# Nanobody edits against S-adenosylmethionine decarboxylase

Target, S-adenosylmethionine decarboxylase from a candidate-phylum bacterium (possibly one domain of the protein): MKITTVSFLFSEGEHDLLNDKQAVHDLLHDIVKVANLTPLDYSVHAFEPQGLSATLILSESHIALHTWPEDGTGYVLLSSCMQPDENFIPAASDLIQKAFRASVNTAKELV

Starting binder, a 121-residue nanobody: QVQLVESGGGLVQAGGSLRLSCAASGFTSSNYNSYWYRQAPGKEREWVAAIYIFSGSTRYADSVKGRFTISRDNAKNTVYLQMNSLKPEDTAVYYCNVLYFTGRYSVEDYWGQGTQVTVSA

The two are predicted to dock like this:
């Protein structure tokens, strides 16, 4: 079985959006829809005083996110059996930038 | 050919209301997230509101919460921005923006040409 991991690092995100549970939920579901994967179970944790960690379990994989609103930064990791085509990374980056009004600084496929 | 056409802008007195429309054409489905942005003269373009196709969620910039409402009519492929209790600082060109889910591992980013909203004191 071949597993592909795609990693996105972002910065300059808006504090309130990076701390918004609904914004994180919607982002992860949007990315998963682009990847044509099936969401099953979602979990999110809000840290004191701020920051979110979330995971969305998929039928054959998972996606995870962590934010640091104090720094305007965070990451998204998608591990799956999906073979990303060259359009996926730009598409997911656009979704992250819209969700948080952020800049994606690094987006890499890890083999 | 995909097009986004905004309408409903104009001149209104402070405290008044306007409803903006964004008619989307040329899409083969209604699978898109929709956004409103605005740009005042000499300022950077700023996000105003979003509506998400899959969850139905809406989000608003703090400056417009409680006054503006984004909505959509999928049958007409039209997104609306109801703007109530307008203030002079709401004066800007308002832009419709769409992220369209292609079904082929990508999104397409589309922008309208904008509609002017002017709020007089």
């Amino acid at each position: 079985m071949k597993i592909t991991t795609v990693s996105f690092l972002f910065s300059e995100g808006e504090h309130d959006l990076l701390n918004d549970k609904q914004a994180v939920h919607d982002l992860l579901h949007d990315i998963v829809k682009v990847a044509n994967l099936t969401p099953l179970d979602y979990s999110v944790h809000a840290f004191e005083p701020q920051g979110l960690s979330a995971t969305l379990i998929l039928s054959e994989s998972h996606i995870a996110l962590h934010t640091w609103p104090e720094d305007g930064t965070g990451y998204v990791l998608l591990s799956s059996c999906m073979q990303p085509d060259e359009n996926f990374i730009p598409a997911a980056s656009d979704l992250i930038q819209k969700a948080f009004r952020a800049s994606v600084n690094t987006a890499k496929e890890l083999v | 050919q995909v097009q986004l056409v905004e309408s409903g802008g104009g001149l209104v007195q402070a405290g008044g209301s306007l409803r903006l429309s964004c008619a989307a054409s040329g899409f083969t489905s209604s699978n898109y997230n929709s956004y409103w942005y605005r740009q005042a003269p000499g300022k950077e373009r700023e996000w105003v509101a979003a509506i998400y196709i899959f969850s139905g969620s809406t989000r608003y910039a703090d400056s417009v919460k409680g006054r503006f409402t984004i909505s959509r009519d999928n049958a007409k492929n039209t997104v609306y921005l109801q703007m109530n209790s307008l203030k002079p600082e709401d004066t800007a060109v308002y832009y419709c923006n769409v992220l369209y889910f292609t079904g082929r591992y990508s999104v397409e980013d589309y922008w309208g040409q904008g509609t002017q909203v002017t709020v007089s004191a």

The site was mostly helical. One stretch of the target presented Q22, A23, D26, D30, K33 and V34, and another presented N87, A91, L95 and K98, with N36 and R101 in loops. The binder's CDR2 lay along the first stretch, CDR3 reached both, and residues from CDR1, CDR3 and the framework gathered around target K98.

All structures and binding outcomes here were computed, not measured. Each candidate was compared with the parent sequence, the best design up to that point. Numbering is sequential along each chain and follows no antibody scheme, and edits always refer to the binder.

## Around target K98

N97G removed the CDR3 side chain that hydrogen-bonded to target K98. Predicted affinity fell sharply, and the candidate could not be placed on the target with confidence. Glycine has no side chain to accept a hydrogen bond from lysine, and its flexibility may also have loosened the base of the loop.

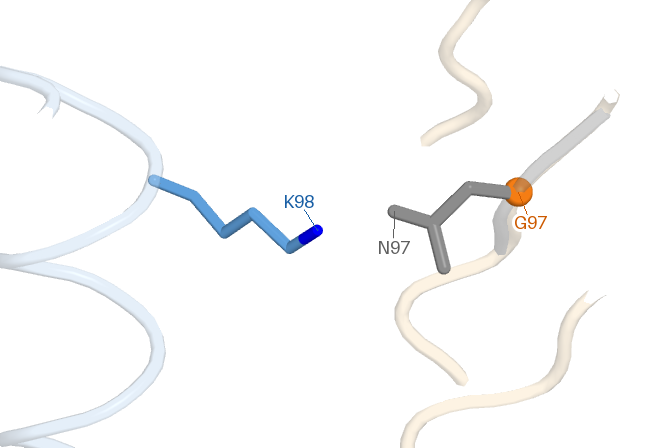
N97G laid onto the parent's pose beside target K98, with the old side chain in gray, the new residue in orange and the target in blue. These views use one predicted model apiece and draw its polar contacts as dashes; only those that persist from model to model count as bonds in the text.

N97S put a small hydroxyl in place of the amide that met target K98. Interaction with the target was predicted to be strongly disfavoured, and no reliable complex emerged. Serine can form hydrogen bonds, but it was perhaps too short to make this one.

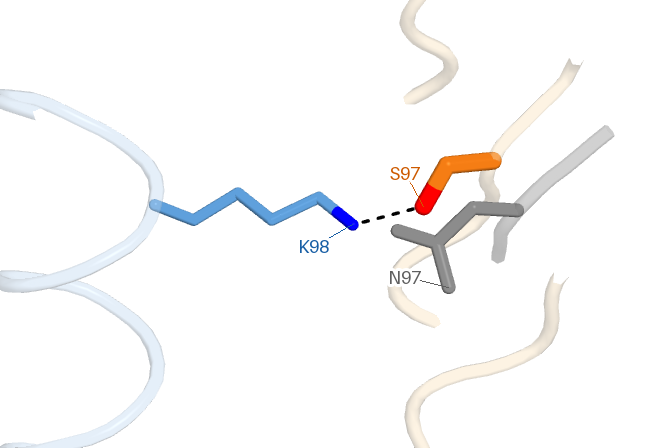
N97S with target K98.

Y35W enlarged the CDR1 ring that rested against target K98. The change hurt modelled binding badly and left the binder's position uncertain. An aromatic ring suits the long hydrocarbon stem of lysine, but the larger indole may not have fitted among its neighbours.

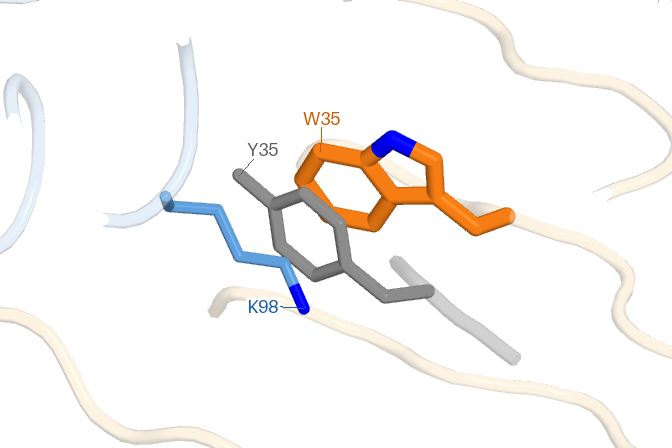
Y35W with target K98.

Y35E traded the same ring on target K98 for an acid. Expected affinity worsened greatly, again without a dependable pose. Although glutamate could in principle pair with lysine, opposite charge apparently could not replace the surface that tyrosine supplied.

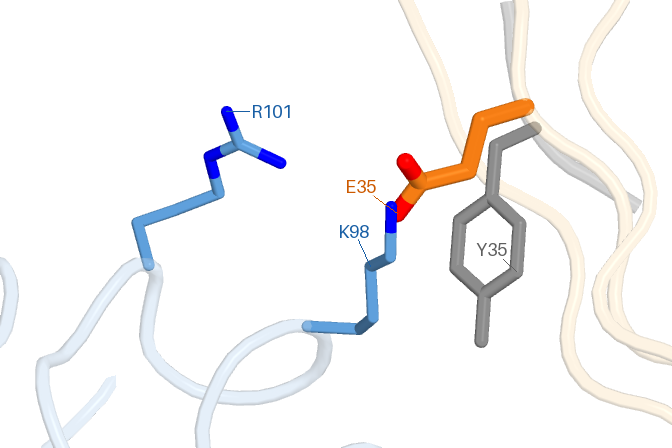
Y35E with target K98 and R101.

## The charged side chains of target K33, K98 and D26

F54E replaced a CDR2 phenylalanine that lay against target K33. Predicted affinity went up, and the candidate became the parent sequence. E54 still packed against the lysine and added a salt bridge, the likely source of the gain. Elsewhere, binder N31 gained a hydrogen bond to target K33, binder F101 came to rest on that lysine too, and binder R104 met target N36. Binder Y105 and S106 lost their packing against target N36 and N87, respectively.

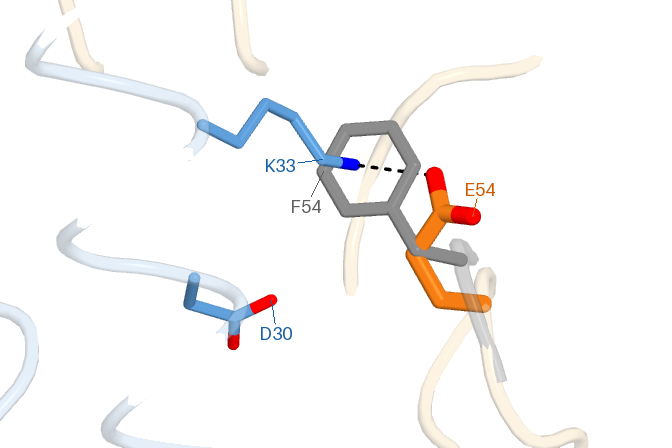
F54E with target D30 and K33.

D109Y altered a CDR3 aspartate that, in the new parent's model, formed a salt bridge with target K98. The interaction was computed to be far less favourable, with no trustworthy placement of the binder. Tyrosine could not preserve the charge pair, and it probably also crowded the groups already surrounding the lysine.

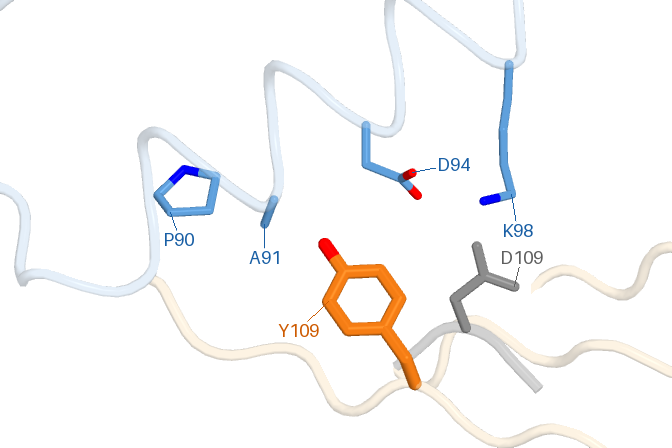
D109Y with target P90, A91, D94 and K98.

S55G took away a CDR2 hydroxyl that hydrogen-bonded to target D26. The edit severely weakened predicted binding, and the model settled on no clear pose. A hydroxyl is a good donor to a carboxylate, so the lost bond plausibly mattered, though a floppier loop could also have contributed.

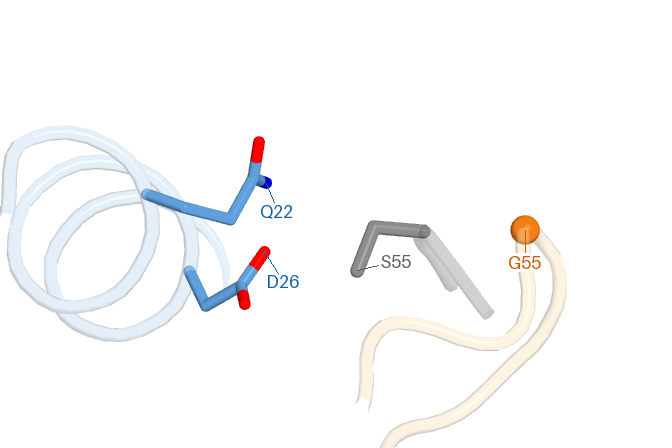
S55G laid onto the parent's pose, with target Q22 and D26.

Y35I exchanged the ring against target K98 for a branched aliphatic side chain. Modelled affinity was much worse, and the binding arrangement was unresolved. Hydrophobicity alone seemed insufficient, as isoleucine lacks tyrosine's flat face, reach and hydroxyl.

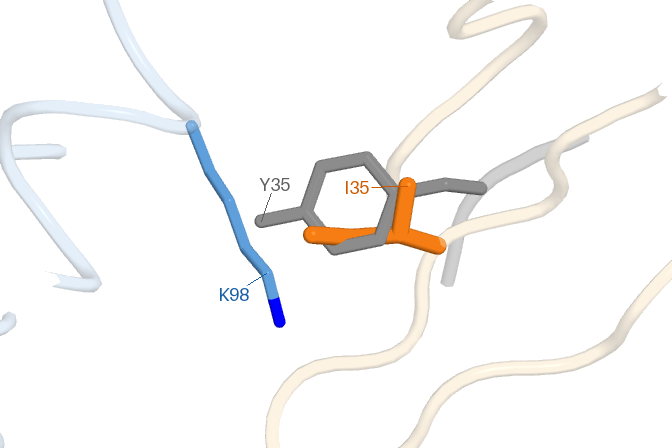
Y35I with target K98.

N97Q kept the amide that bonded to target K98 but lengthened the side chain by one carbon. Predicted affinity dropped steeply, and no convincing complex formed. Taken with glycine and serine, this suggested that the position needed both asparagine's chemistry and its exact length.

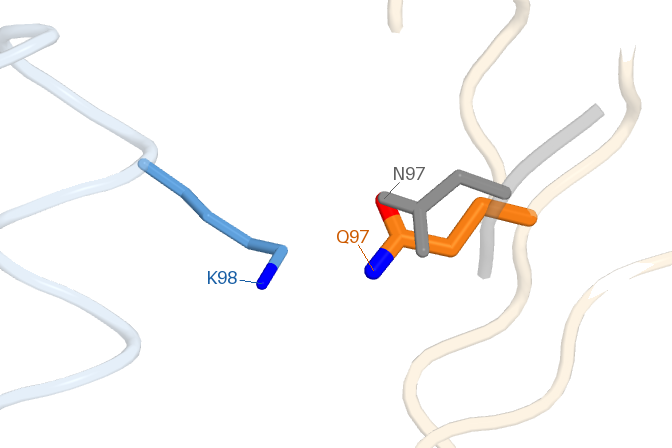
N97Q with target K98.

## Along the two helical stretches

S106Y placed a large ring at a CDR3 position that only grazed target V34 in the parent. Interaction was predicted to be disfavoured, though less severely than for the earlier setbacks. The tyrosine did pack against target N87, so the contacts did not explain the decline. Accommodating the ring may have cost the loop more than the contact returned.

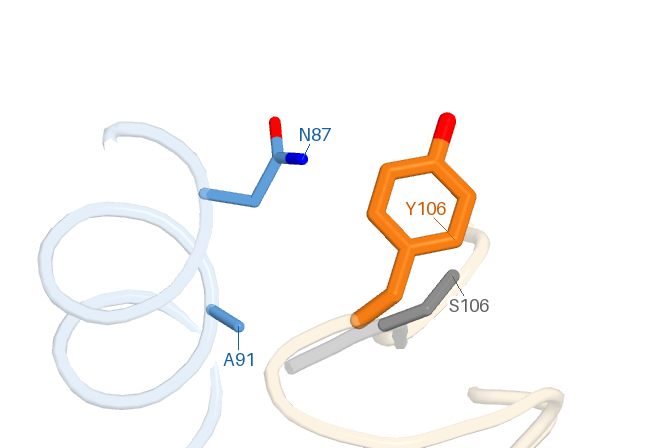
S106Y with target N87 and A91.

E54K reversed the charge of the residue that packed against target K33 and formed a salt bridge with it. This did great harm to computed binding, and the pose became unreliable. The likely reason was that an attractive pair had been replaced by two repelling lysines.

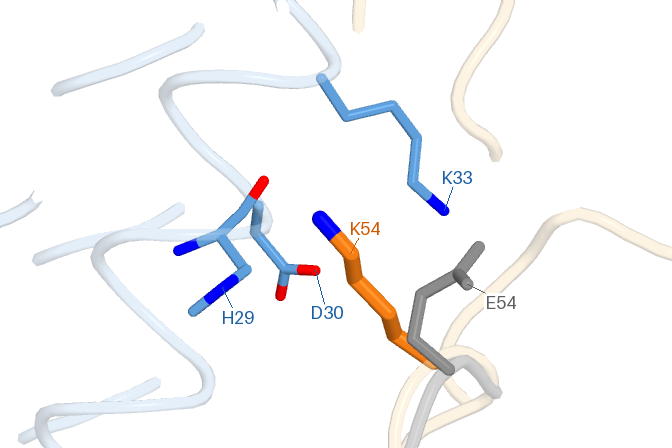
E54K laid onto the parent's pose, with target H29, D30 and K33.

Y35V shrank the tyrosine lying on target K98 to a short, branched residue. Expected affinity worsened markedly, with no well-defined complex. Valine probably covered too little of the lysine. With larger, acidic and aliphatic replacements all faring poorly, the position appeared to depend on tyrosine's particular size and shape.

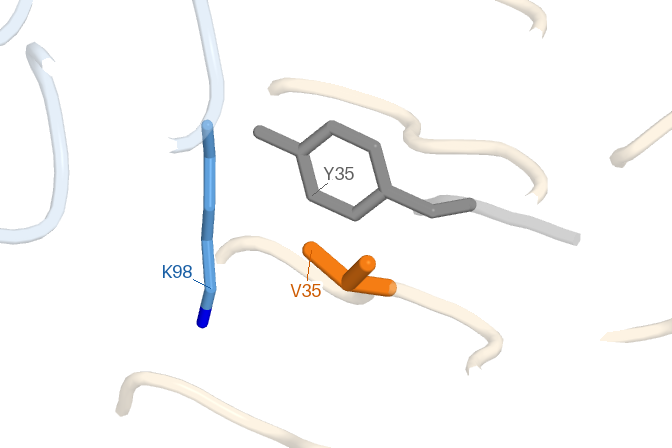
Y35V with target K98.

S57Y enlarged a CDR2 serine that touched target Q22 and hydrogen-bonded to target D26. Predicted affinity went far down, and the binder found no dependable position. Tyrosine retains a hydroxyl but holds it much farther from the backbone, so it probably overshot the aspartate and crowded the helix.

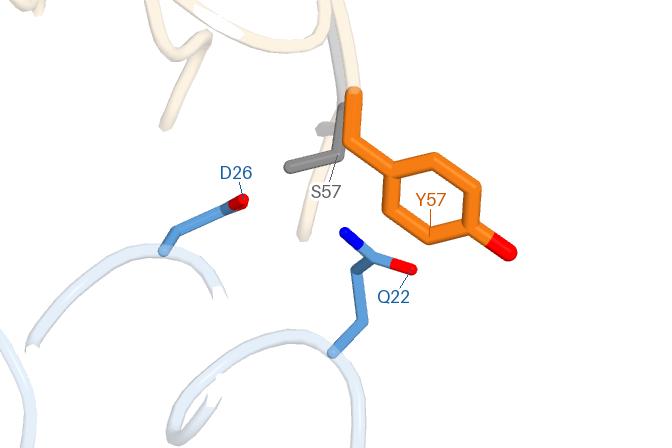
S57Y with target Q22 and D26.

## CDR3 and the neighbourhood of target K33

G103L added a side chain to a CDR3 glycine that made only glancing contact with target V34. The modelled interaction was more favourable, and this candidate took over as the parent sequence, carrying both F54E and G103L.

The leucine itself made no consistent contact with the target. Instead, binder Y105 gained packing and a hydrogen bond with target N36, while binder V107 gained packing against target L95. Y105 gave up its backbone hydrogen bond to target V34 and its contact with target A35, and binder R104 left target N36. The benefit was therefore probably indirect, with leucine restricting the loop to a shape that seated its neighbours better.

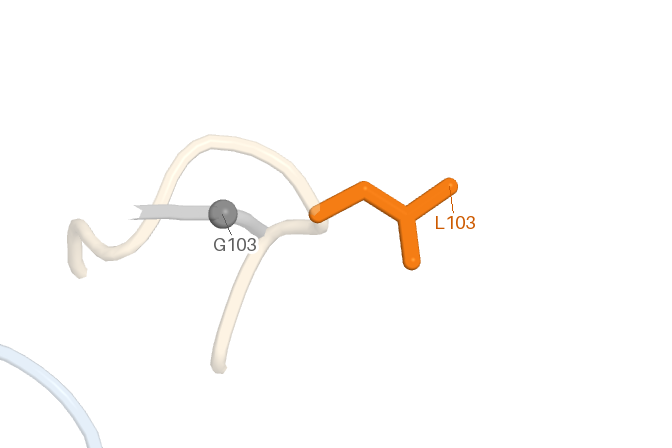
G103L, with no target residue close enough to be drawn.

E54W substituted a bulky aromatic for the glutamate paired with target K33. The change hurt predicted binding severely. Tryptophan packed against the lysine, and binder Y105 regained contact with target A35, but both the salt bridge and binder N31's hydrogen bond to K33 were gone. As the original phenylalanine had also suggested, packing alone seemed to serve this position less well than a complementary charge.

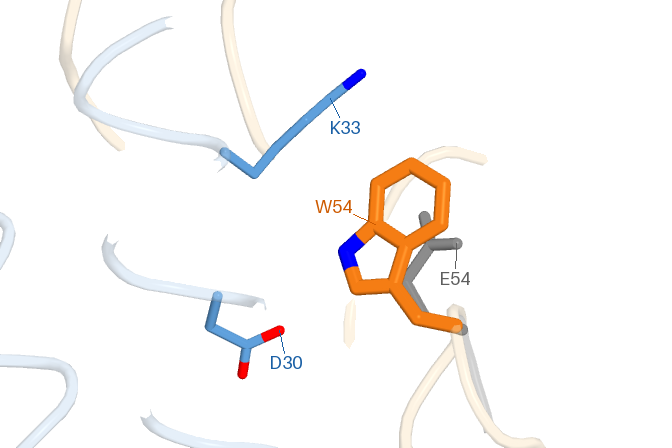
E54W with target D30 and K33.

V107S made a polar residue of the CDR3 valine that sat against target A91 and L95. Computed affinity worsened greatly, and no credible pose remained. Those target side chains are nonpolar, so serine likely lost the hydrophobic fit while offering a hydroxyl they could not satisfy.

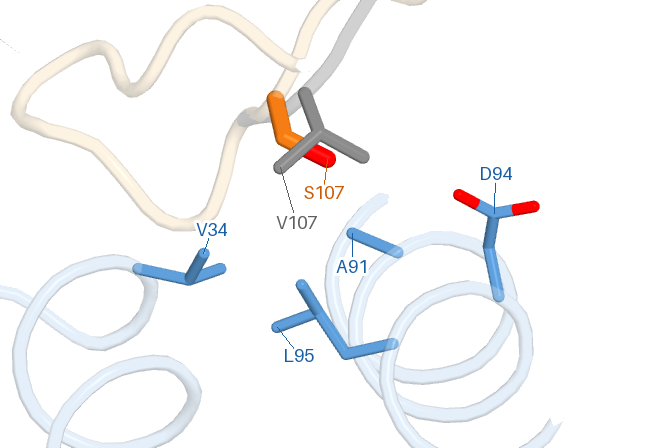
V107S with target V34, A91, D94 and L95.

## The resulting design

The best design overall was F54E/G103L, which had a confidently modelled interface and was predicted to bind better than the starting nanobody.

Its sequence: QVQLVESGGGLVQAGGSLRLSCAASGFTSSNYNSYWYRQAPGKEREWVAAIYIESGSTRYADSVKGRFTISRDNAKNTVYLQMNSLKPEDTAVYYCNVLYFTLRYSVEDYWGQGTQVTVSA

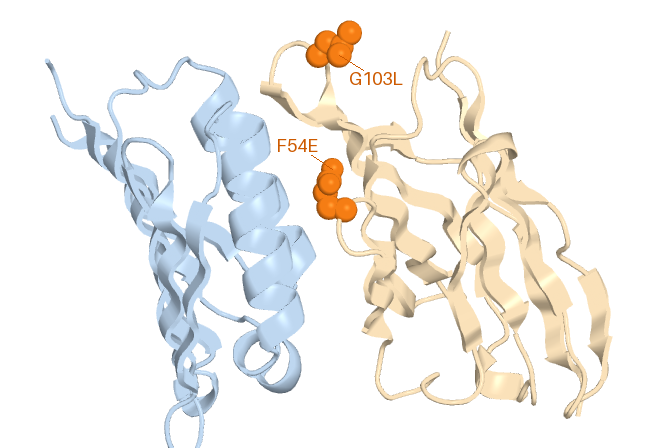
The whole final complex, with the target in pale blue, the binder in pale orange and the side chains changed by F54E/G103L as orange spheres.

## What the predictions favoured at this site

At target K98, the predictions favoured keeping binder Y35 for its ring and N97 for its amide and reach. They also favoured retaining D109, although its salt bridge was not seen in every model. Target K33 was best served by an acid at binder position 54, supported by a hydrogen bond from binder N31.

Target D26 suited small hydroxyl donors at binder S55 and S57, and the nonpolar patch of target A91 and L95 suited a hydrophobic residue such as binder V107. Within CDR3, leucine was preferred to glycine at 103, apparently for loop shape, and serine to tyrosine at 106.

Other parts of the final interface went untested. These included binder R59's salt bridge to target D26, binder N33's hydrogen bond to target D30, binder Y37 and L99 at target K98, and binder F101's packing across target D30, K33, V34 and L95. Binder D62 also remained near the like-charged target D16.

The predictions argued against a positive charge or a bulky ring facing target K33, against resizing the side chains around target K98, and against removing or displacing the hydroxyls at target D26. They also disfavoured a small polar residue on the A91 and L95 patch.